The starting design was a 64-residue minibinder, a five-stranded sheet with one helix, modelled against the large ribosomal RNA subunit accumulation protein YceD from Natronocella acetinitrilica.

Target sequence: MTSLSPPATVDVARWLDQRREVLGVLPVAGMARLCELLTDDRGSVDVALKLGRDIGRRPVISGELHLNVWLLCQRCLQAFEWRATLPVSIGIVASEAEAEALPESLDPLIVDDGELRLHALIEDEVILGLPIVARHPDEVGCLKAPRSKSQPQAESKPNPFAALESLKRRDD

Starting binder: NKKLYFFLKEGDIIILFIIEGNRLTAYMYTEYRKIKLIYTVEISEYLKKKIIKKLEREGFKKIR

Folding the sequences together gives this model.
């Protein structure tokens, strides 16, 4: 039995005391929230994180997530494999007041019960790291692909942007 | 109760994000192909704060 999967939760104080690195692989298929944003559940997240203290002795999660997912190209509507390395630099704090005191280089994470929900945090970081508009890296390659069809491919739902135009005129 | 709306047009793609409580909804629309992607995801307070900052950095217009 190998410990190739990061734990779902960790005790922050104990982890700091042990200074262990968290290494392992999480399949995308196990990330229900992330899968709502993807075309399918292929891919994985390679986790390389450590919890230590910075110069100011504040608990800091640092390291990288190396991932691959399959995204729908918004230019050609074909799925493609998207790979990324996401840096992680998070200051663990107990309150909003402490969060406001963090340097800009650290993203605050409030953990007020001493328990870090690690899988949820990793999923959050991957969601945040996704490109807002997914496109093949080579736009010329995207143009070489057959256009999906000459006719539009419509969703069954109405156009929500019509409602947005009415909302732009509302007062707070 | 309050909804935050973030709007961006990038070329022929129109993008709308709606943040309500701990829920993020995204709509992407092109005039040629109508709506292509609609999704809703739960977001932590941590992610919510970072998404808002990311959308503002990416040039989304906040609409109230």
């Amino acid at each position: 039995m190998t410990s190739l999967s990061p734990p779902a939760t960790v005790d922050v104080a104990r982890w700091l005391d042990q200074r262990r690195e968290v290494l392992g692989v999480l399949p995308v298929a196990g990330m229900a929230r992330l899968c709502e944003l993807l075309t399918d559940d292929r891919g994985s997240v390679d986790v390389a994180l450590k919890l230590g203290r910075d110069i100011g002795r504040r608990p800091v999660i640092s390291g990288e997530l190396h991932l691959n997912v399959w995204l729908l190209c918004q230019r050609c509507l074909q799925a493609f494999e998207w790979r990324a390395t996401l840096p992680v630099s998070i200051g663990i704090v107990a309150s909003e007041a402490e969060a406001e005191a963090l340097p800009e280089s650290l993203d605050p994470l409030i953990v007020d019960d001493g328990e870090l929900r690690l899988h949820a945090l990793i999923e959050d970081e991957v969601i945040l790291g996704l490109p807002i508009v997914a496109r093949h890296p080579d736009e010329v390659g995207c143009l070489k692909a057959p256009r999906s069809k000459s006719q539009p491919q419509a969703e069954s739902k109405p156009n929500p942007f019509a409602a947005l135009e009415s909302l732009k005129r509302r007062d707070d | 109760n309050k909804k935050l709306y973030f709007f961006l047009k990038e070329g022929d793609i129109i993008i709308l994000f709606i943040i309500e409580g701990n829920r993020l909804t995204a709509y992407m629309y092109t005039e040629y192909r109508k709506i292509k992607l609609i999704y809703t995801v739960e977001i932590s307070e941590y992610l919510k704060k970072k998404i808002i900052k990311k959308l503002e950095r990416e040039g989304f217009k906040k609409i109230r």

All structures here were computed, and the effect of each edit was judged from the predicted interface rather than measured.

The binder's helix laid Y46, L47, K50 and K54 along the target's L121 to I132, a stretch mixing hydrophobic and acidic side chains. In the sheet, F7, L16, Y27 and Y29 gathered around target F161, while an edge strand met target R33 and L37. This design served as the first lead.

## Step 1: Y29F/E58N

Y29F/E58N left the prediction essentially unchanged. Binder Y29 had rested against target F161, whereas F29 found no stable partner. On the helix, N58 touched target I132 as E58 had, suggesting that this contact needed no charge. The lead was kept.

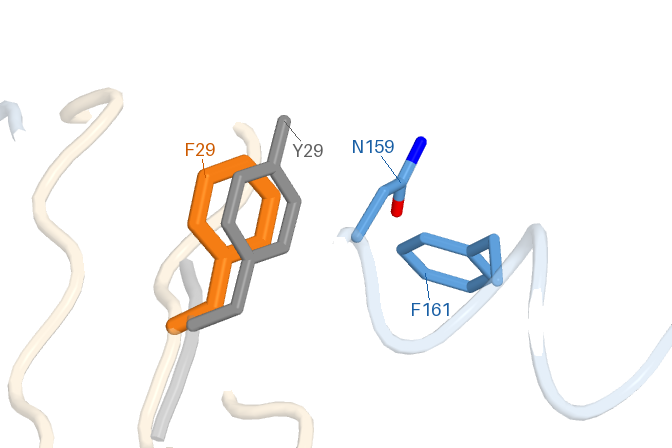
Y29F near target N159 and F161, with the old side chain gray, the new one orange and target residues blue. Here and below, any dashes link polar atoms that lie close in one sampled model; the text counts only contacts that most of the models share.

## Step 2: Y46R

The calculation neither favored nor disfavored Y46R. The binder's tyrosine had nestled among target I90, P108, L109 and L121 and hydrogen-bonded to E125. In a shifted pose, arginine formed salt bridges with target D107 and E125, bonded to the P108 backbone and still touched L109. Polar gains may have offset lost packing. Y46 stayed.

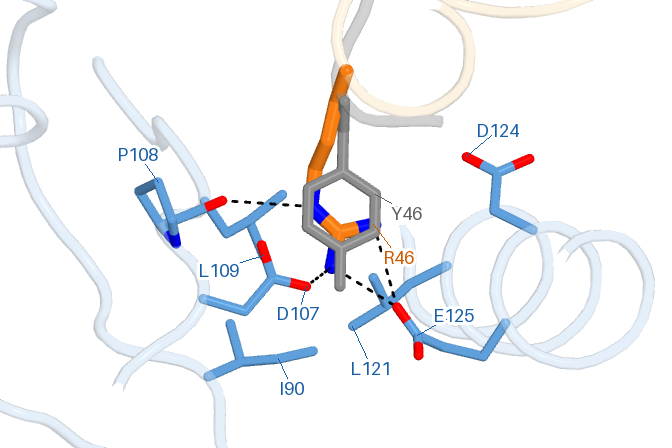
Y46R among target I90, D107, P108, L109, L121 and E125.

## Step 3: F7L/R64L

F7L/R64L gave a poorer predicted binder. On the binder's first strand, F7 had covered target F161 and L164, and the smaller leucine held neither. Terminal R64 had only grazed target L167, so losing the aromatic ring seems the likelier cause, though the edits were not separated.

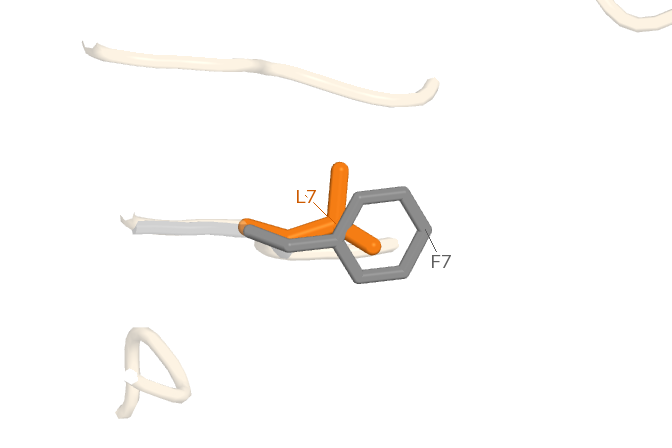
F7L, with the old binder laid onto the new pose and no target residue close enough to draw.

## Step 4: L47W/K54R

L47W/K54R was strongly disfavored by the calculation, and no reliable pose emerged. In the current lead, helix residue L47 fitted against target D124, I127 and L128, while K54 hydrogen-bonded to the backbone of target L128 and L130. Both replacements were bulkier, and either might have crowded this surface.

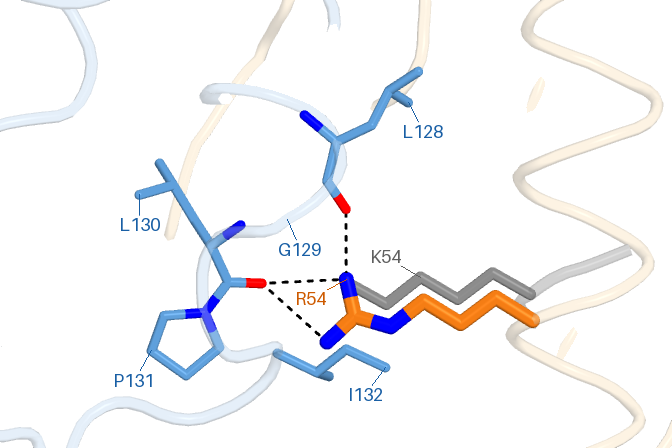
K54R beside target residues L128 to I132.

## Step 5: K36R/Y39F

With K36R/Y39F, the design became a better predicted binder. On the edge strand, binder K36 had merely brushed target E155, but R36, with its longer reach and extra donors, hydrogen-bonded to target Q74. F39 kept the tyrosine's contact with target L37, a nonpolar partner with no use for a hydroxyl. The pose also moved, and neither edit can take sole credit. This became the current lead.

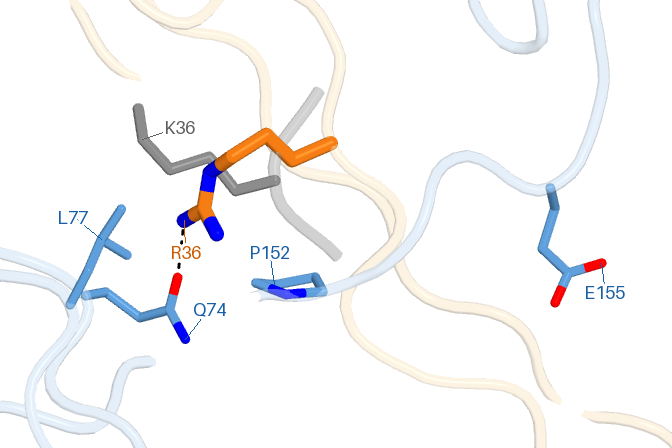
K36R near target Q74, L77 and E155.

## Step 6: I18N/Y46F

I18N/Y46F produced a much poorer predicted binder. In an altered pose, binder F46 retained the hydrophobic contacts but lacked the hydroxyl that had bonded to target E125. Together with the tolerated arginine, this hints that position 46 benefits from engaging that acid. However, I18 had hardly reached target P160, and a polar replacement in that strand might have unsettled the binder's own fold.

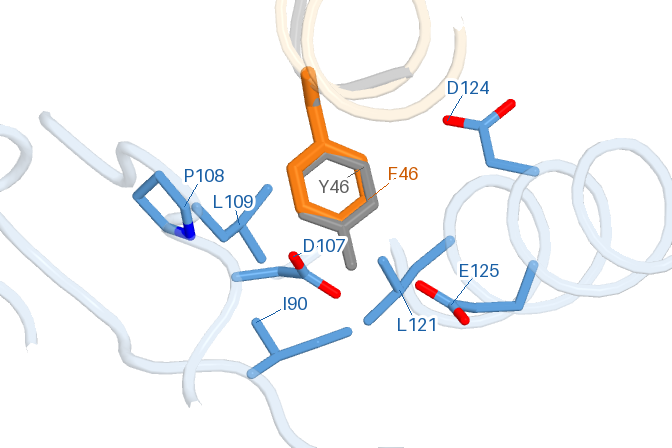
Y46F beside target I90, P108, L109, L121 and E125.

## Step 7: Y5R/K49V

The calculation disfavored Y5R/K49V. Binder Y5, on the first strand, had leaned on target A163, and helix residue K49 had formed a salt bridge with target E96. Neither replacement made a lasting contact, so a nonpolar contact and a charge pair vanished together.

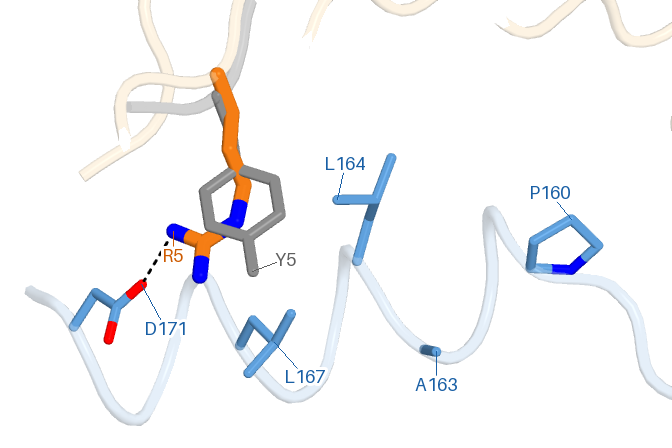
Y5R near target A163, L164 and L167.

## Step 8: E42D/K49W

E42D/K49W was heavily disfavored. Binder E42 had hydrogen-bonded through its backbone to target R33, which D42 scarcely reached; aspartate generally suits strands less well. Tryptophan, like valine, could not replace the binder's salt bridge to target E96. That shared loss points to a role for the charge at 49, although it was never tested alone.

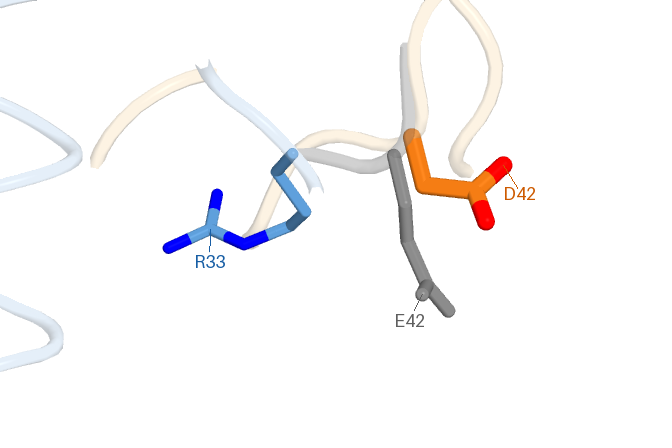
E42D next to target R33.

## Step 9: L16V/M28F

A poorer predicted binder came from L16V/M28F. In the sheet, L16 had pressed against target P160 and F161, while the shorter valine only skimmed target L164. F28 preserved methionine's contacts with target Q74 and V133, but the pose shifted and binder R36 lost its bond to Q74. Either reduced reach at 16 or added bulk at 28 could have been responsible.

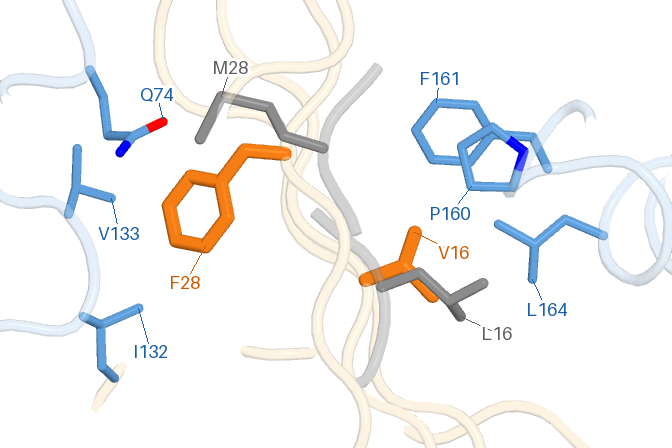
M28F and L16V with target Q74, V133, P160, F161 and L164.

## Step 10: T40Y/Y46K

T40Y/Y46K was sharply disfavored by the calculation, leaving no trustworthy pose. Binder T40 had lain at the fringe of the interface near target E36, while Y46 was deeply engaged. Lysine lacks the flat, broad group shared by tyrosine and arginine, which may matter, but the large new ring at 40 could also have interfered.

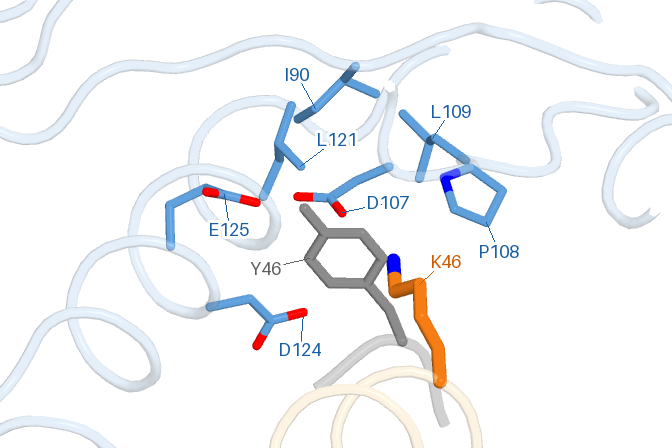
Y46K near target D107, P108, L109, L121 and E125.

## Step 11: Y29L/F39E

Y29L/F39E made a far poorer predicted binder, whose placement was uncertain. The binder's two rings had met target F161 and L37, respectively. Since the contact at 29 had been lost without penalty in step 1, suspicion falls more on putting a charged glutamate against hydrophobic L37.

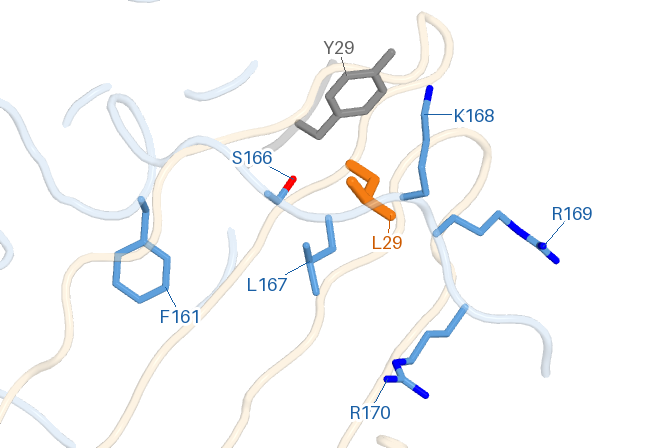
Y29L with target F161 and residues S166 to R170.

## Step 12: I15S/L16I

The I15S/L16I pair was disfavored. On the binder's second strand, small polar S15 gave up most of isoleucine's contact with target V133. I16 kept target F161 but lost P160 as the pose moved. Both beta-branched replacements for L16 had thus missed P160, suggesting that leucine's shape fitted better, though each came with another edit.

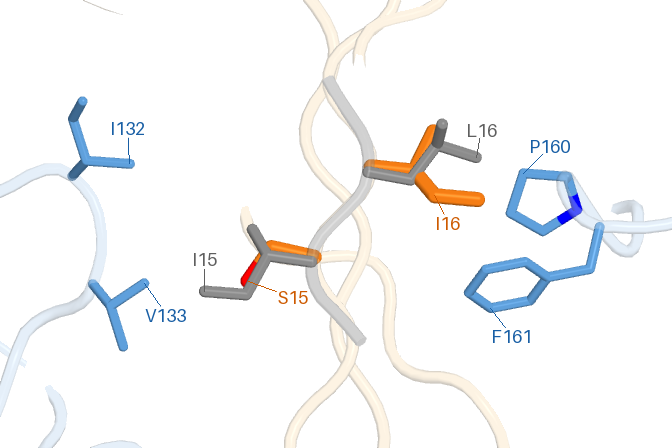
L16I and I15S facing target I132, V133, P160 and F161.

## Step 13: Y27E/E42V

Y27E/E42V yielded a poorer predicted binder. Sheet residue Y27 had covered target P160 and F161, whereas glutamate made only glancing contact with P160, and the pose changed. Binder V42 kept the backbone bond to target R33, so the missing ring is the more plausible explanation.

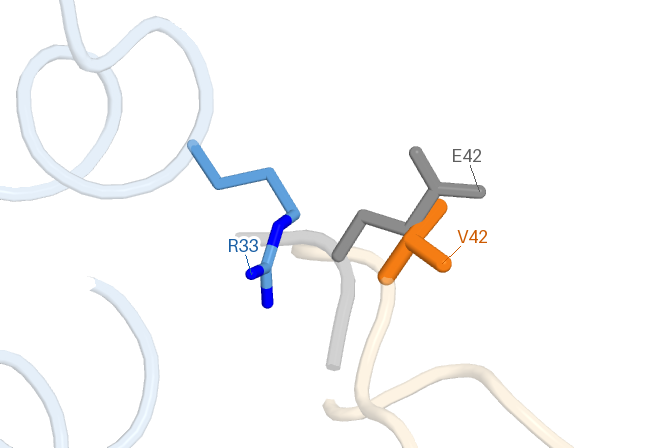
E42V next to target R33.

## Step 14: F60I

F60I was disfavored by the calculation. From the loop after the binder's helix, F60 had reached target I132, which isoleucine did not reliably do. Binder K54 also lost its bond to the target's L130 backbone, and F7 its contact with target L164. The ring may therefore have steadied the wider interface.

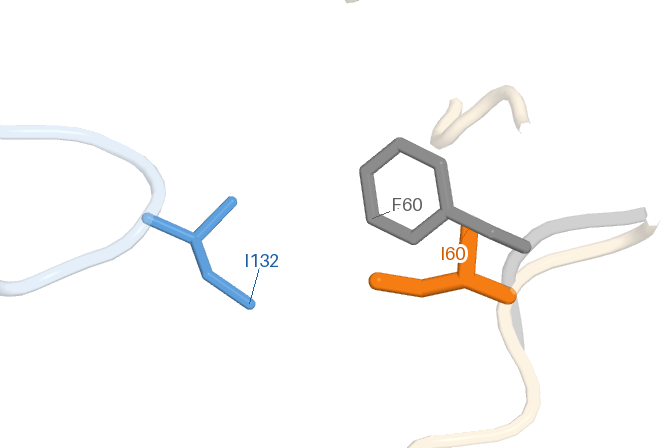
F60I beside target I132.

## Step 15: I14E/R33E

I14E/R33E gave a better predicted binder and became the current lead. Binder E14, in the sheet, made far less contact with target F161 than isoleucine had, while F7 gained contact there. In a binder loop, E33 still touched target L77 but lost arginine's bond to the target's R75 backbone. These contacts do not readily explain the gain. Making a lysine-rich binder less positive might have helped near the target's basic residues.

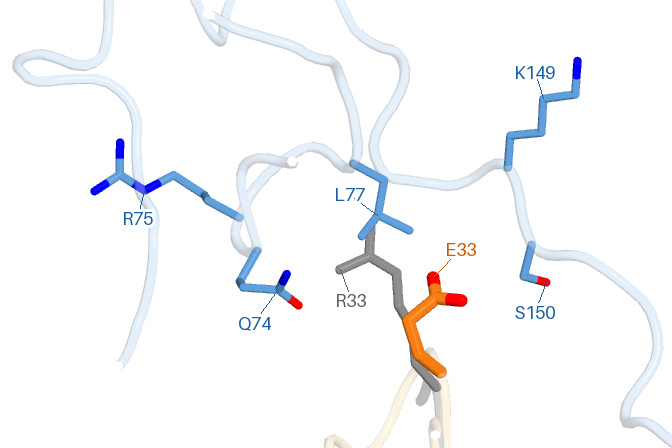
Binder R33E near target Q74, R75, L77 and K149.

## Step 16: I51Y

The calculation favored I51Y, which was carried forward. On the binder's helix, I51 had fallen just short of target L128, and the larger tyrosine settled against it. This edit came alone, and it probably helped by covering more of a leucine already bordered by binder L47, K50 and K54.

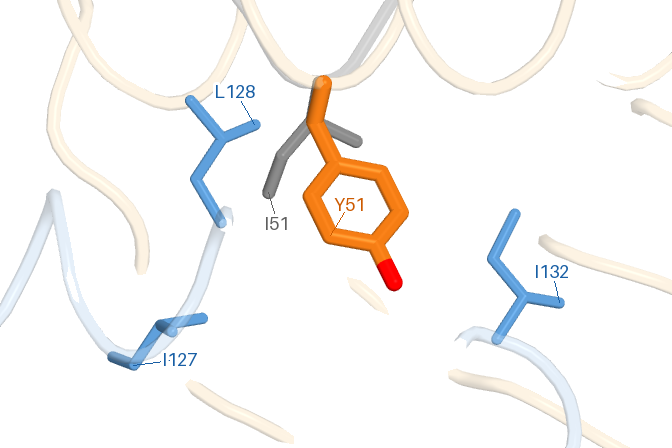
I51Y beside target I127, L128 and I132.

## What the target wants

The best design combined I14E/R33E/K36R/Y39F/I51Y. It was a far better predicted binder than the start, with a confidently modelled interface.

Final binder: NKKLYFFLKEGDIEILFIIEGNRLTAYMYTEYEKIRLIFTVEISEYLKKKYIKKLEREGFKKIR

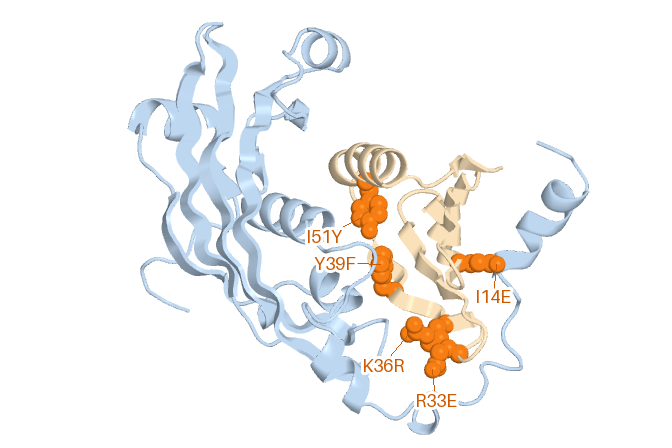
The final complex, with the target pale blue, the binder pale orange and side chains that differ from the start as orange spheres.

Along the binder's helix, the predictions favor tyrosine at 51 against target L128 and phenylalanine at nearby 60 against target I132, both supported by single edits. Position 46 appears to need a side chain that both packs and bonds to target E125, as tyrosine and arginine did. L47 and the lysines at 49 and 54 seem worth keeping, while K50, never varied, paired with target D107 and E125.

In the sheet, on evidence from paired edits, the predictions favor rings at 7 and 27 and leucine at 16 around target F161, a ring at 39 against target L37, and arginine at 36 toward target Q74. Glutamates suited binder positions 14 and 33 when introduced together. They argue against shrinking the hydrophobic side chains around target F161 at 7 and 16, placing acids at 27 or 39, enlarging 47 and 54 together, or giving up the salt bridge to target E96.